# A helical minibinder against a nitrate ABC transporter ATP-binding protein

Target sequence: MPADALFPIAETLQILRFADVQSGDILLTEAGRAFAAADIDDRKDLFARHLLAHVPLAAHIRHVLEERPTHKAPWSRFEDELEDHMSEEFADESLRAVITWARYGESFAYDEQLQQFSLGAED

Starting binder: MSKKKLTREERIEEVVEVLAFMYRLTELGKDEIDEKELEKLKKEVYKAAKELEKKPGGGKPFKLLADD

A model of the two together, with the target as the first chain:
Amino acid sequence: MPADALFPIAETLQILRFADVQSGDILLTEAGRAFAAADIDDRKDLFARHLLAHVPLAAHIRHVLEERPTHKAPWSRFEDELEDHMSEEFADESLRAVITWARYGESFAYDEQLQQFSLGAED
Amino acid sequence: MSKKKLTREERIEEVVEVLAFMYRLTELGKDEIDEKELEKLKKEVYKAAKELEKKPGGGKPFKLLADD
């Protein structure tokens, strides 16, 4: 793996409140240590809670899906909204990262073929 | 593992494991891997962190554990 790939990973952990990056050092927070020590099921639950609490885009997507009668929304619903405030490239990267994290935390799903977000893709 | 106080090396291993998890999830698109693959990835993460620790780029290099 390229060494500089660790910088965005550390930043993500800081956003999720699993780590602090202070003066070039990375330390786990109390939650990060709990995450490291947890079994697989507890890790997933803790991750999902921190994702929705600390990543506004993830919380926003879930909220919009909950409010829609179909519990579904197209990619463009969020992509167009983000492009009002950031570049297309950054918007795409942000959505793809959140999709990956939400899939792990089971907060919502994204169907690549349909280009569609949904709440309950899995049974 | 018991709830006892961790050694410095054990704390570094926790940081490495959490970094490896996020890398696996975000860059590899995998939410689960077997123990063998996880240990290999943790070694790669540790090695990358040591390389970053030596780089002079932005002042303080990236360190896995603070000395506080």

The target sequence came from a nitrate ABC transporter ATP-binding protein of Pseudomonadota. The 68-residue binder laid its first helix across a largely nonpolar site that included the target's Ile9, Leu13, Phe35, Phe47, Trp101 and Tyr104, with Arg43 alongside. Its second helix met the target's N-terminus, and its tail followed the target strand from Asp25 to Leu28.

All structures and changes in binding were computed, and none was confirmed by measurement. Each candidate was compared with the parent sequence, the best design up to that point. Residues below are the binder's unless assigned to the target.

1. Together, V15F, E44Q and K60L were a large predicted loss for binding. Val15 had rested on the target's Ile26 and Leu28, and Glu44 on its Met1. A phenyl ring may have been too big for the valine's space, but the candidate could not be placed reliably, so the cause remained uncertain.

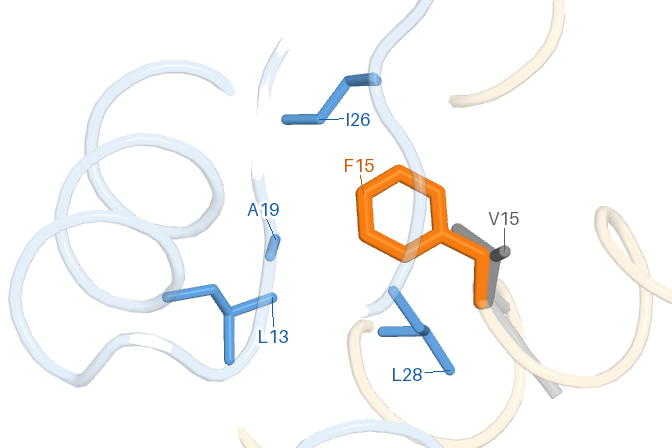
V15F near target Leu13, Ile26 and Leu28, with the old side chain gray, the new one orange and target residues blue. In every panel, a dashed line is a polar contact in that particular model; some don't hold up in repeat predictions, and the text doesn't count them.

2. With L6K and K60R in place, predicted binding was stronger than for the parent sequence, and both swaps were kept. Leu6 had only grazed the target's Arg33, and Lys6 found no lasting partner. Arg60, unlike the lysine before it, lay against the target's Phe7. Arginine's flat guanidinium group suits aromatic rings, which may have helped.

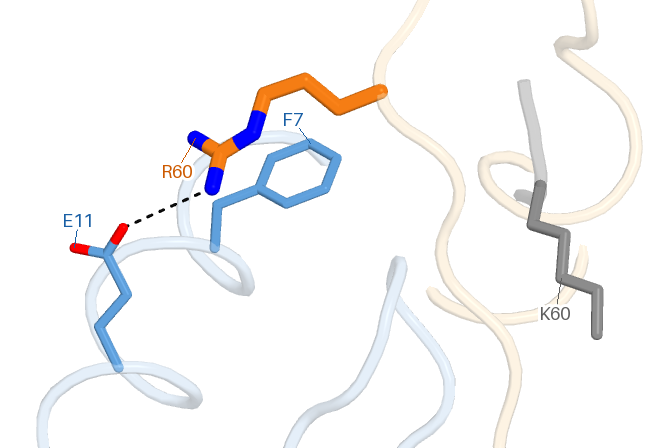
K60R near target Phe7 and Glu11, with the old binder overlaid on the new pose.

3. E17F and L64E pushed predicted binding sharply downward. Phe17 touched the target's Ala36 and Arg43 but could not reproduce Glu17's salt bridge to that arginine, a plausible cost. Leu64 had brushed the target's Ile26, whereas Glu64 put a charged side chain against its nonpolar Leu27.

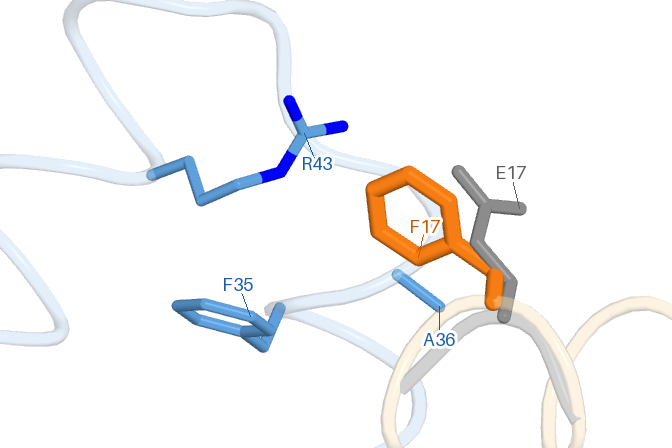
E17F beside target Phe35, Ala36 and Arg43.

4. The candidate bearing R24Y and L65G outperformed the parent sequence in the prediction and replaced it. Tyr24 made no stable contact, but the swap removed a positive charge near the target's Arg43, presumably easing repulsion. Gly65 gave up leucine's packing along target residues Asp25 to Leu27 while keeping the backbone hydrogen bond to Ile26, suggesting that the main chain mattered more here.

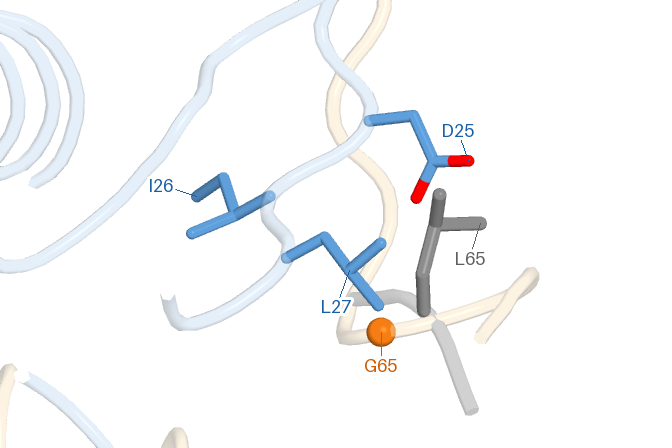
L65G along target Asp25, Ile26 and Leu27.

5. As far as predicted binding went, F21Q, A48M and P61A were strongly detrimental. Gln21 formed hydrogen bonds to the target's Arg43 and Ala36 backbone but lost Phe21's contact with its Tyr104. Ala61 lost proline's seat on the target's Ser23, while Met48 extended from the target's Ala3 to its Met1 and Leu6. The additions apparently did not repay the lost ring contacts.

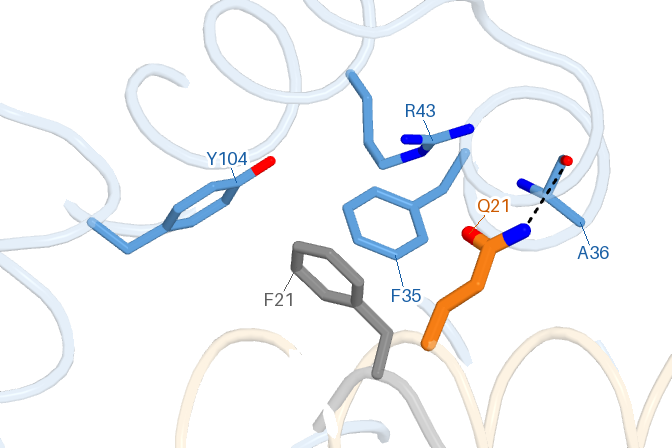
F21Q among target Phe35, Ala36, Arg43 and Tyr104.

6. K6L, R60K and G65F amounted to a large loss in computed binding. The first two reversed earlier swaps: Leu6 again skimmed the target's Arg33, and Lys60 lacked the packing on target Phe7 and the salt bridge to target Glu11 that Arg60 made in the parent sequence. Phe65 also forfeited the backbone hydrogen bond to the target's Ile26, so the tail was probably less well anchored.

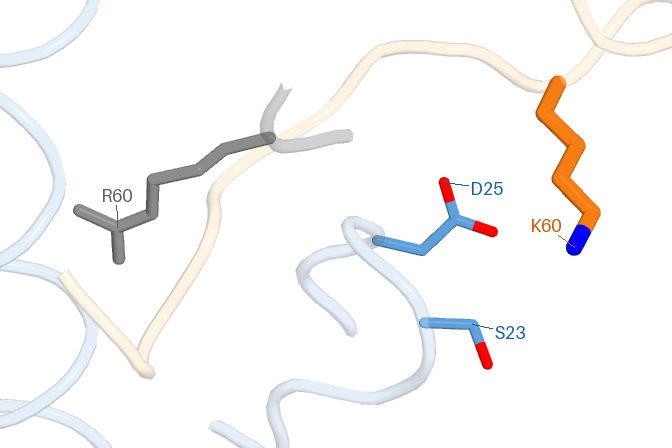
R60K near target Ser23 and Asp25, with the old binder overlaid on the new pose.

7. With I33W and P61S in place, modelled binding was far weaker than for the parent sequence. Ile33 had leaned on the target's Tyr104; the larger Trp33 held no contact, and nearby Asp31 lost the target's Arg103 and Tyr104. Ser61 only brushed the target's Ser23, where proline had packed, and may have left the tail more flexible.

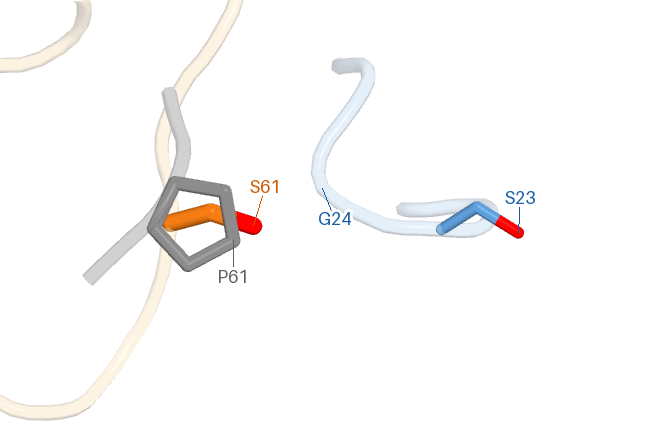
P61S beside target Ser23 and Gly24.

8. E17W, T26Y and P61N drove expected binding steeply downward. Trp17 spread over the target's Phe35, Ala36 and Arg43 at the price of the salt bridge. Thr26 had fitted against the target's Ile9 and Trp101, hydrogen-bonding to the latter, and Tyr26 did neither, perhaps for lack of room. Asn61 lost the packing on target Ser23.

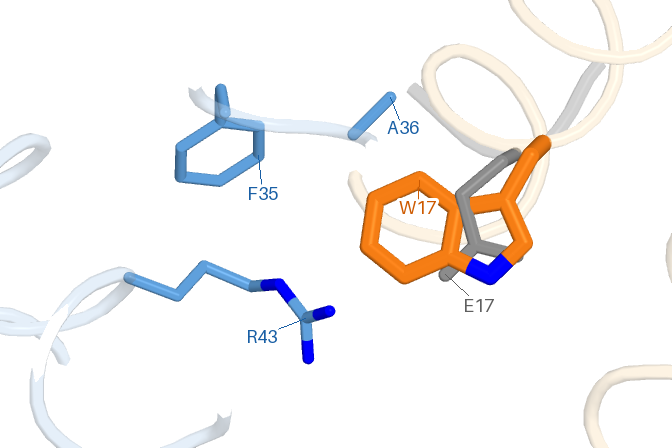
E17W against target Phe35, Ala36 and Arg43.

9. The binder bearing V15I, G57D and D67N was predicted to outperform the parent sequence, and all three swaps were carried forward. Ile15 kept valine's partners, target Ile26 and Leu28, with one more carbon. Asp67 had sat near the like-charged target Asp25; neutral Asn67 hydrogen-bonded to it instead, as did the Gly65 backbone. That plausibly outweighed the new repulsion between Asp57 and the target's Asp4.

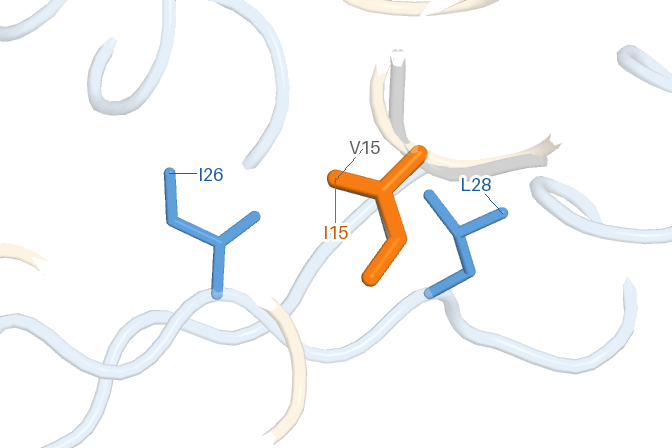
V15I against target Ile26 and Leu28.

10. For predicted binding, M22D and A48N were detrimental. Met22 had reached into a pocket formed by the target's Ile9, Thr12, Leu13, Leu16, Phe47 and Trp101. Asp22 fell short of Leu16 and the aromatic rings, and brought a charge into nonpolar surroundings, which is generally costly. Asn48 traded the target's Ala3 for its Met1.

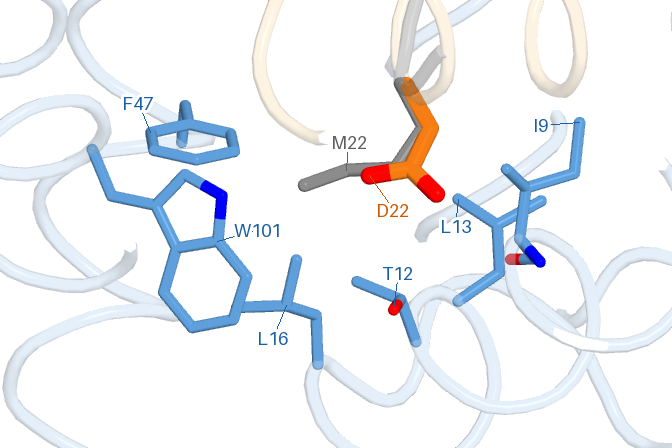
M22D among target Ile9, Thr12, Leu13, Leu16, Phe47 and Trp101.

11. By computation, L52N, F62P and N67Y were a heavy loss for binding. Leu52 and Phe62 had jointly covered the target's Leu6 and Phe7, with Phe62 also reaching its Ile26. Neither Asn52 nor Pro62 held that hydrophobic patch, and Tyr67 lost the hydrogen bonds to the target's Asp25.

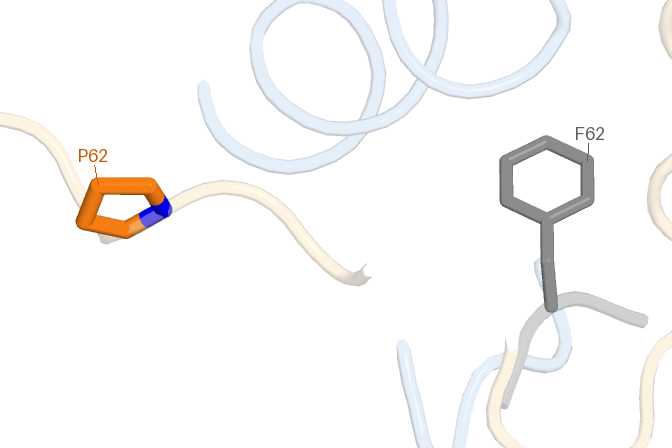
F62P, with the old binder overlaid on the new pose and no target residue close enough to draw.

12. With L19W, T26Y and L41K in place, predicted binding fell far below that of the parent sequence. Trp19 kept leucine's partners, target Ala10, Leu13 and Ile26, and added the target's Ile9 and Leu6, hydrogen-bonding to the Leu6 backbone. Tyr26, however, again lost the target's Ile9 and Trp101, and Lys41 lost a faint touch on its Met1. The richer contacts at position 19 did not rescue the combination.

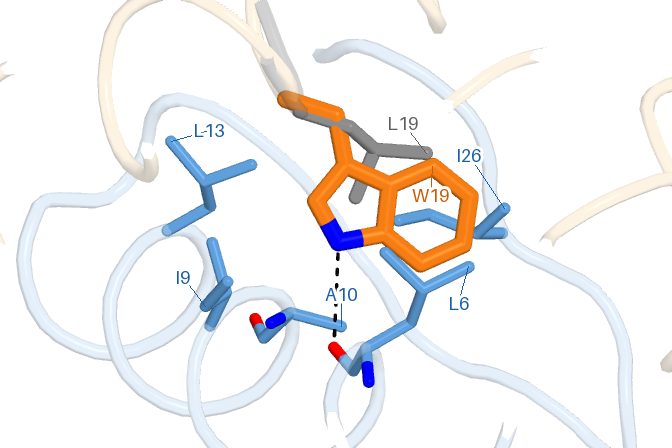
L19W among target Leu6, Ile9, Ala10, Leu13 and Ile26.

13. M22G and P61I sent modelled binding sharply downward. Gly22 left the methionine's pocket essentially empty, and glycine also tends to weaken helices. Thr26 lost its hydrogen bond to the target's Trp101, while Ile61 only skimmed target Ser23 and Gly24, where proline had nestled.

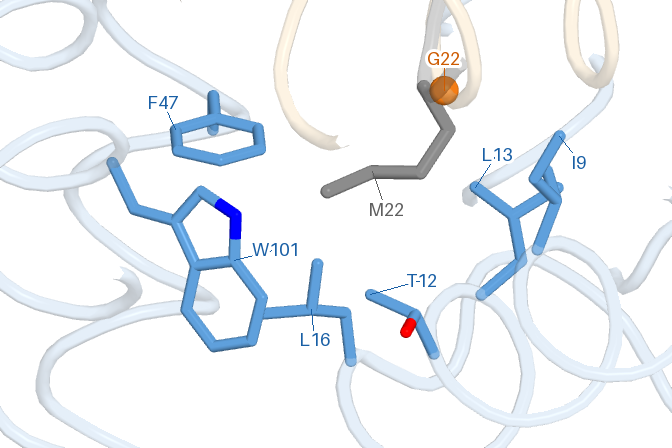
M22G among target Ile9, Thr12, Leu13, Leu16, Phe47 and Trp101.

14. The candidate bearing L19V and F21E fell well short of the parent sequence in the prediction. The shorter Val19 lost the target's Ala10 and Ile26 and scarcely reached its Leu13. Glu21 gained a salt bridge to the target's Arg43 but lost its Tyr104, while Met22 and Leu25 slipped off its Trp101. A charge pair seemed a poor substitute for this nonpolar packing.

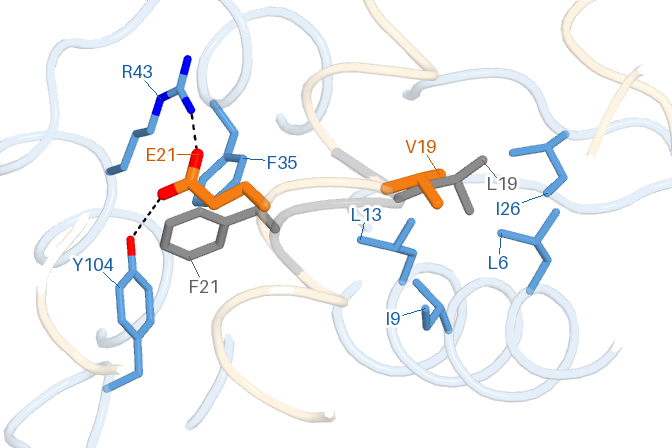
F21E and L19V near target Leu13, Ile26, Phe35, Arg43 and Tyr104.

15. Where computed binding was concerned, F21S and L25F were unfavorable. Ser21 hydrogen-bonded to the target's Arg43 but, like the other polar replacements, missed its Tyr104. Phe25 kept the target's Tyr104 and reached its Ile40, yet lost Leu25's contacts with target Phe47 and Trp101. Moving the ring one helical turn along apparently did not restore the fit.

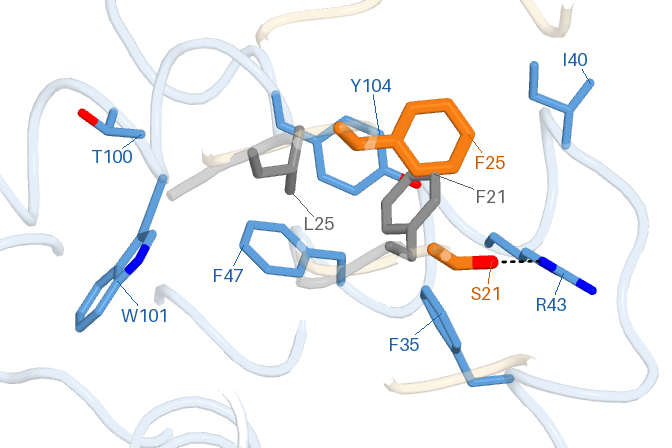
L25F and F21S near target Phe35, Ile40, Arg43, Phe47, Trp101 and Tyr104.

16. T26D and F62W were a large predicted loss for binding. The swapped residues' contacts did not explain it: Asp26 retained threonine's contacts with the target's Ile9 and Trp101, and Trp62 retained phenylalanine's while adding the target's Ala10. Partial burial of the aspartate may have contributed, as may the loss of backbone hydrogen bonds from Gly65 and Ala66 to the target's Asp25.

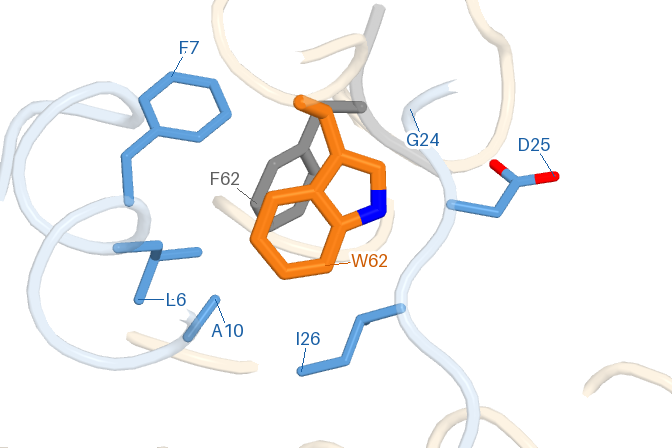
F62W among target Leu6, Phe7, Ala10 and Ile26.

Candidate 9 was the best overall, combining L6K, V15I, R24Y, G57D, K60R, L65G and D67N. Its predicted binding was far better than that of the starting binder, and its interface was modelled with confidence.

Final binder: MSKKKKTREERIEEIVEVLAFMYYLTELGKDEIDEKELEKLKKEVYKAAKELEKKPDGGRPFKLGAND

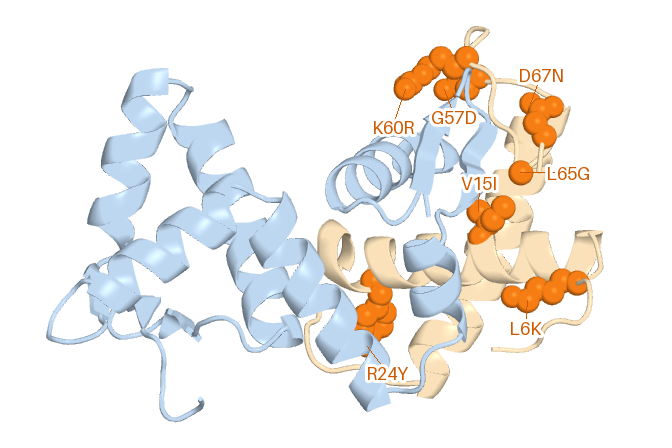
The final complex, with the target pale blue, the binder pale orange and side chains that differ from the start as orange spheres.

Because swaps always came in groups, preferences at single positions remained inferences. The predictions favored a closely fitted nonpolar face on the first helix: isoleucine at 15, leucines at 19 and 25, a long uncharged Met22 in the pocket, and an aromatic Phe21 reaching the target's Tyr104, which Ile33 also touched. Beside these, they favored a small Thr26 hydrogen-bonded to the target's Trp101, and an acidic Glu17 with an uncharged position 24 near its Arg43.

Further along, they favored Leu52 and Phe62 over the target's Leu6 and Phe7, arginine at 60, proline at 61, and a tail hydrogen-bonded to the target's Asp25 and Ile26 through Lys63, Gly65, Ala66 and a neutral Asn67. They disfavored combinations that shortened the nonpolar anchors or made them polar, replaced Pro61, or put large rings at 15, 17, 26 or 65, even when new contacts appeared.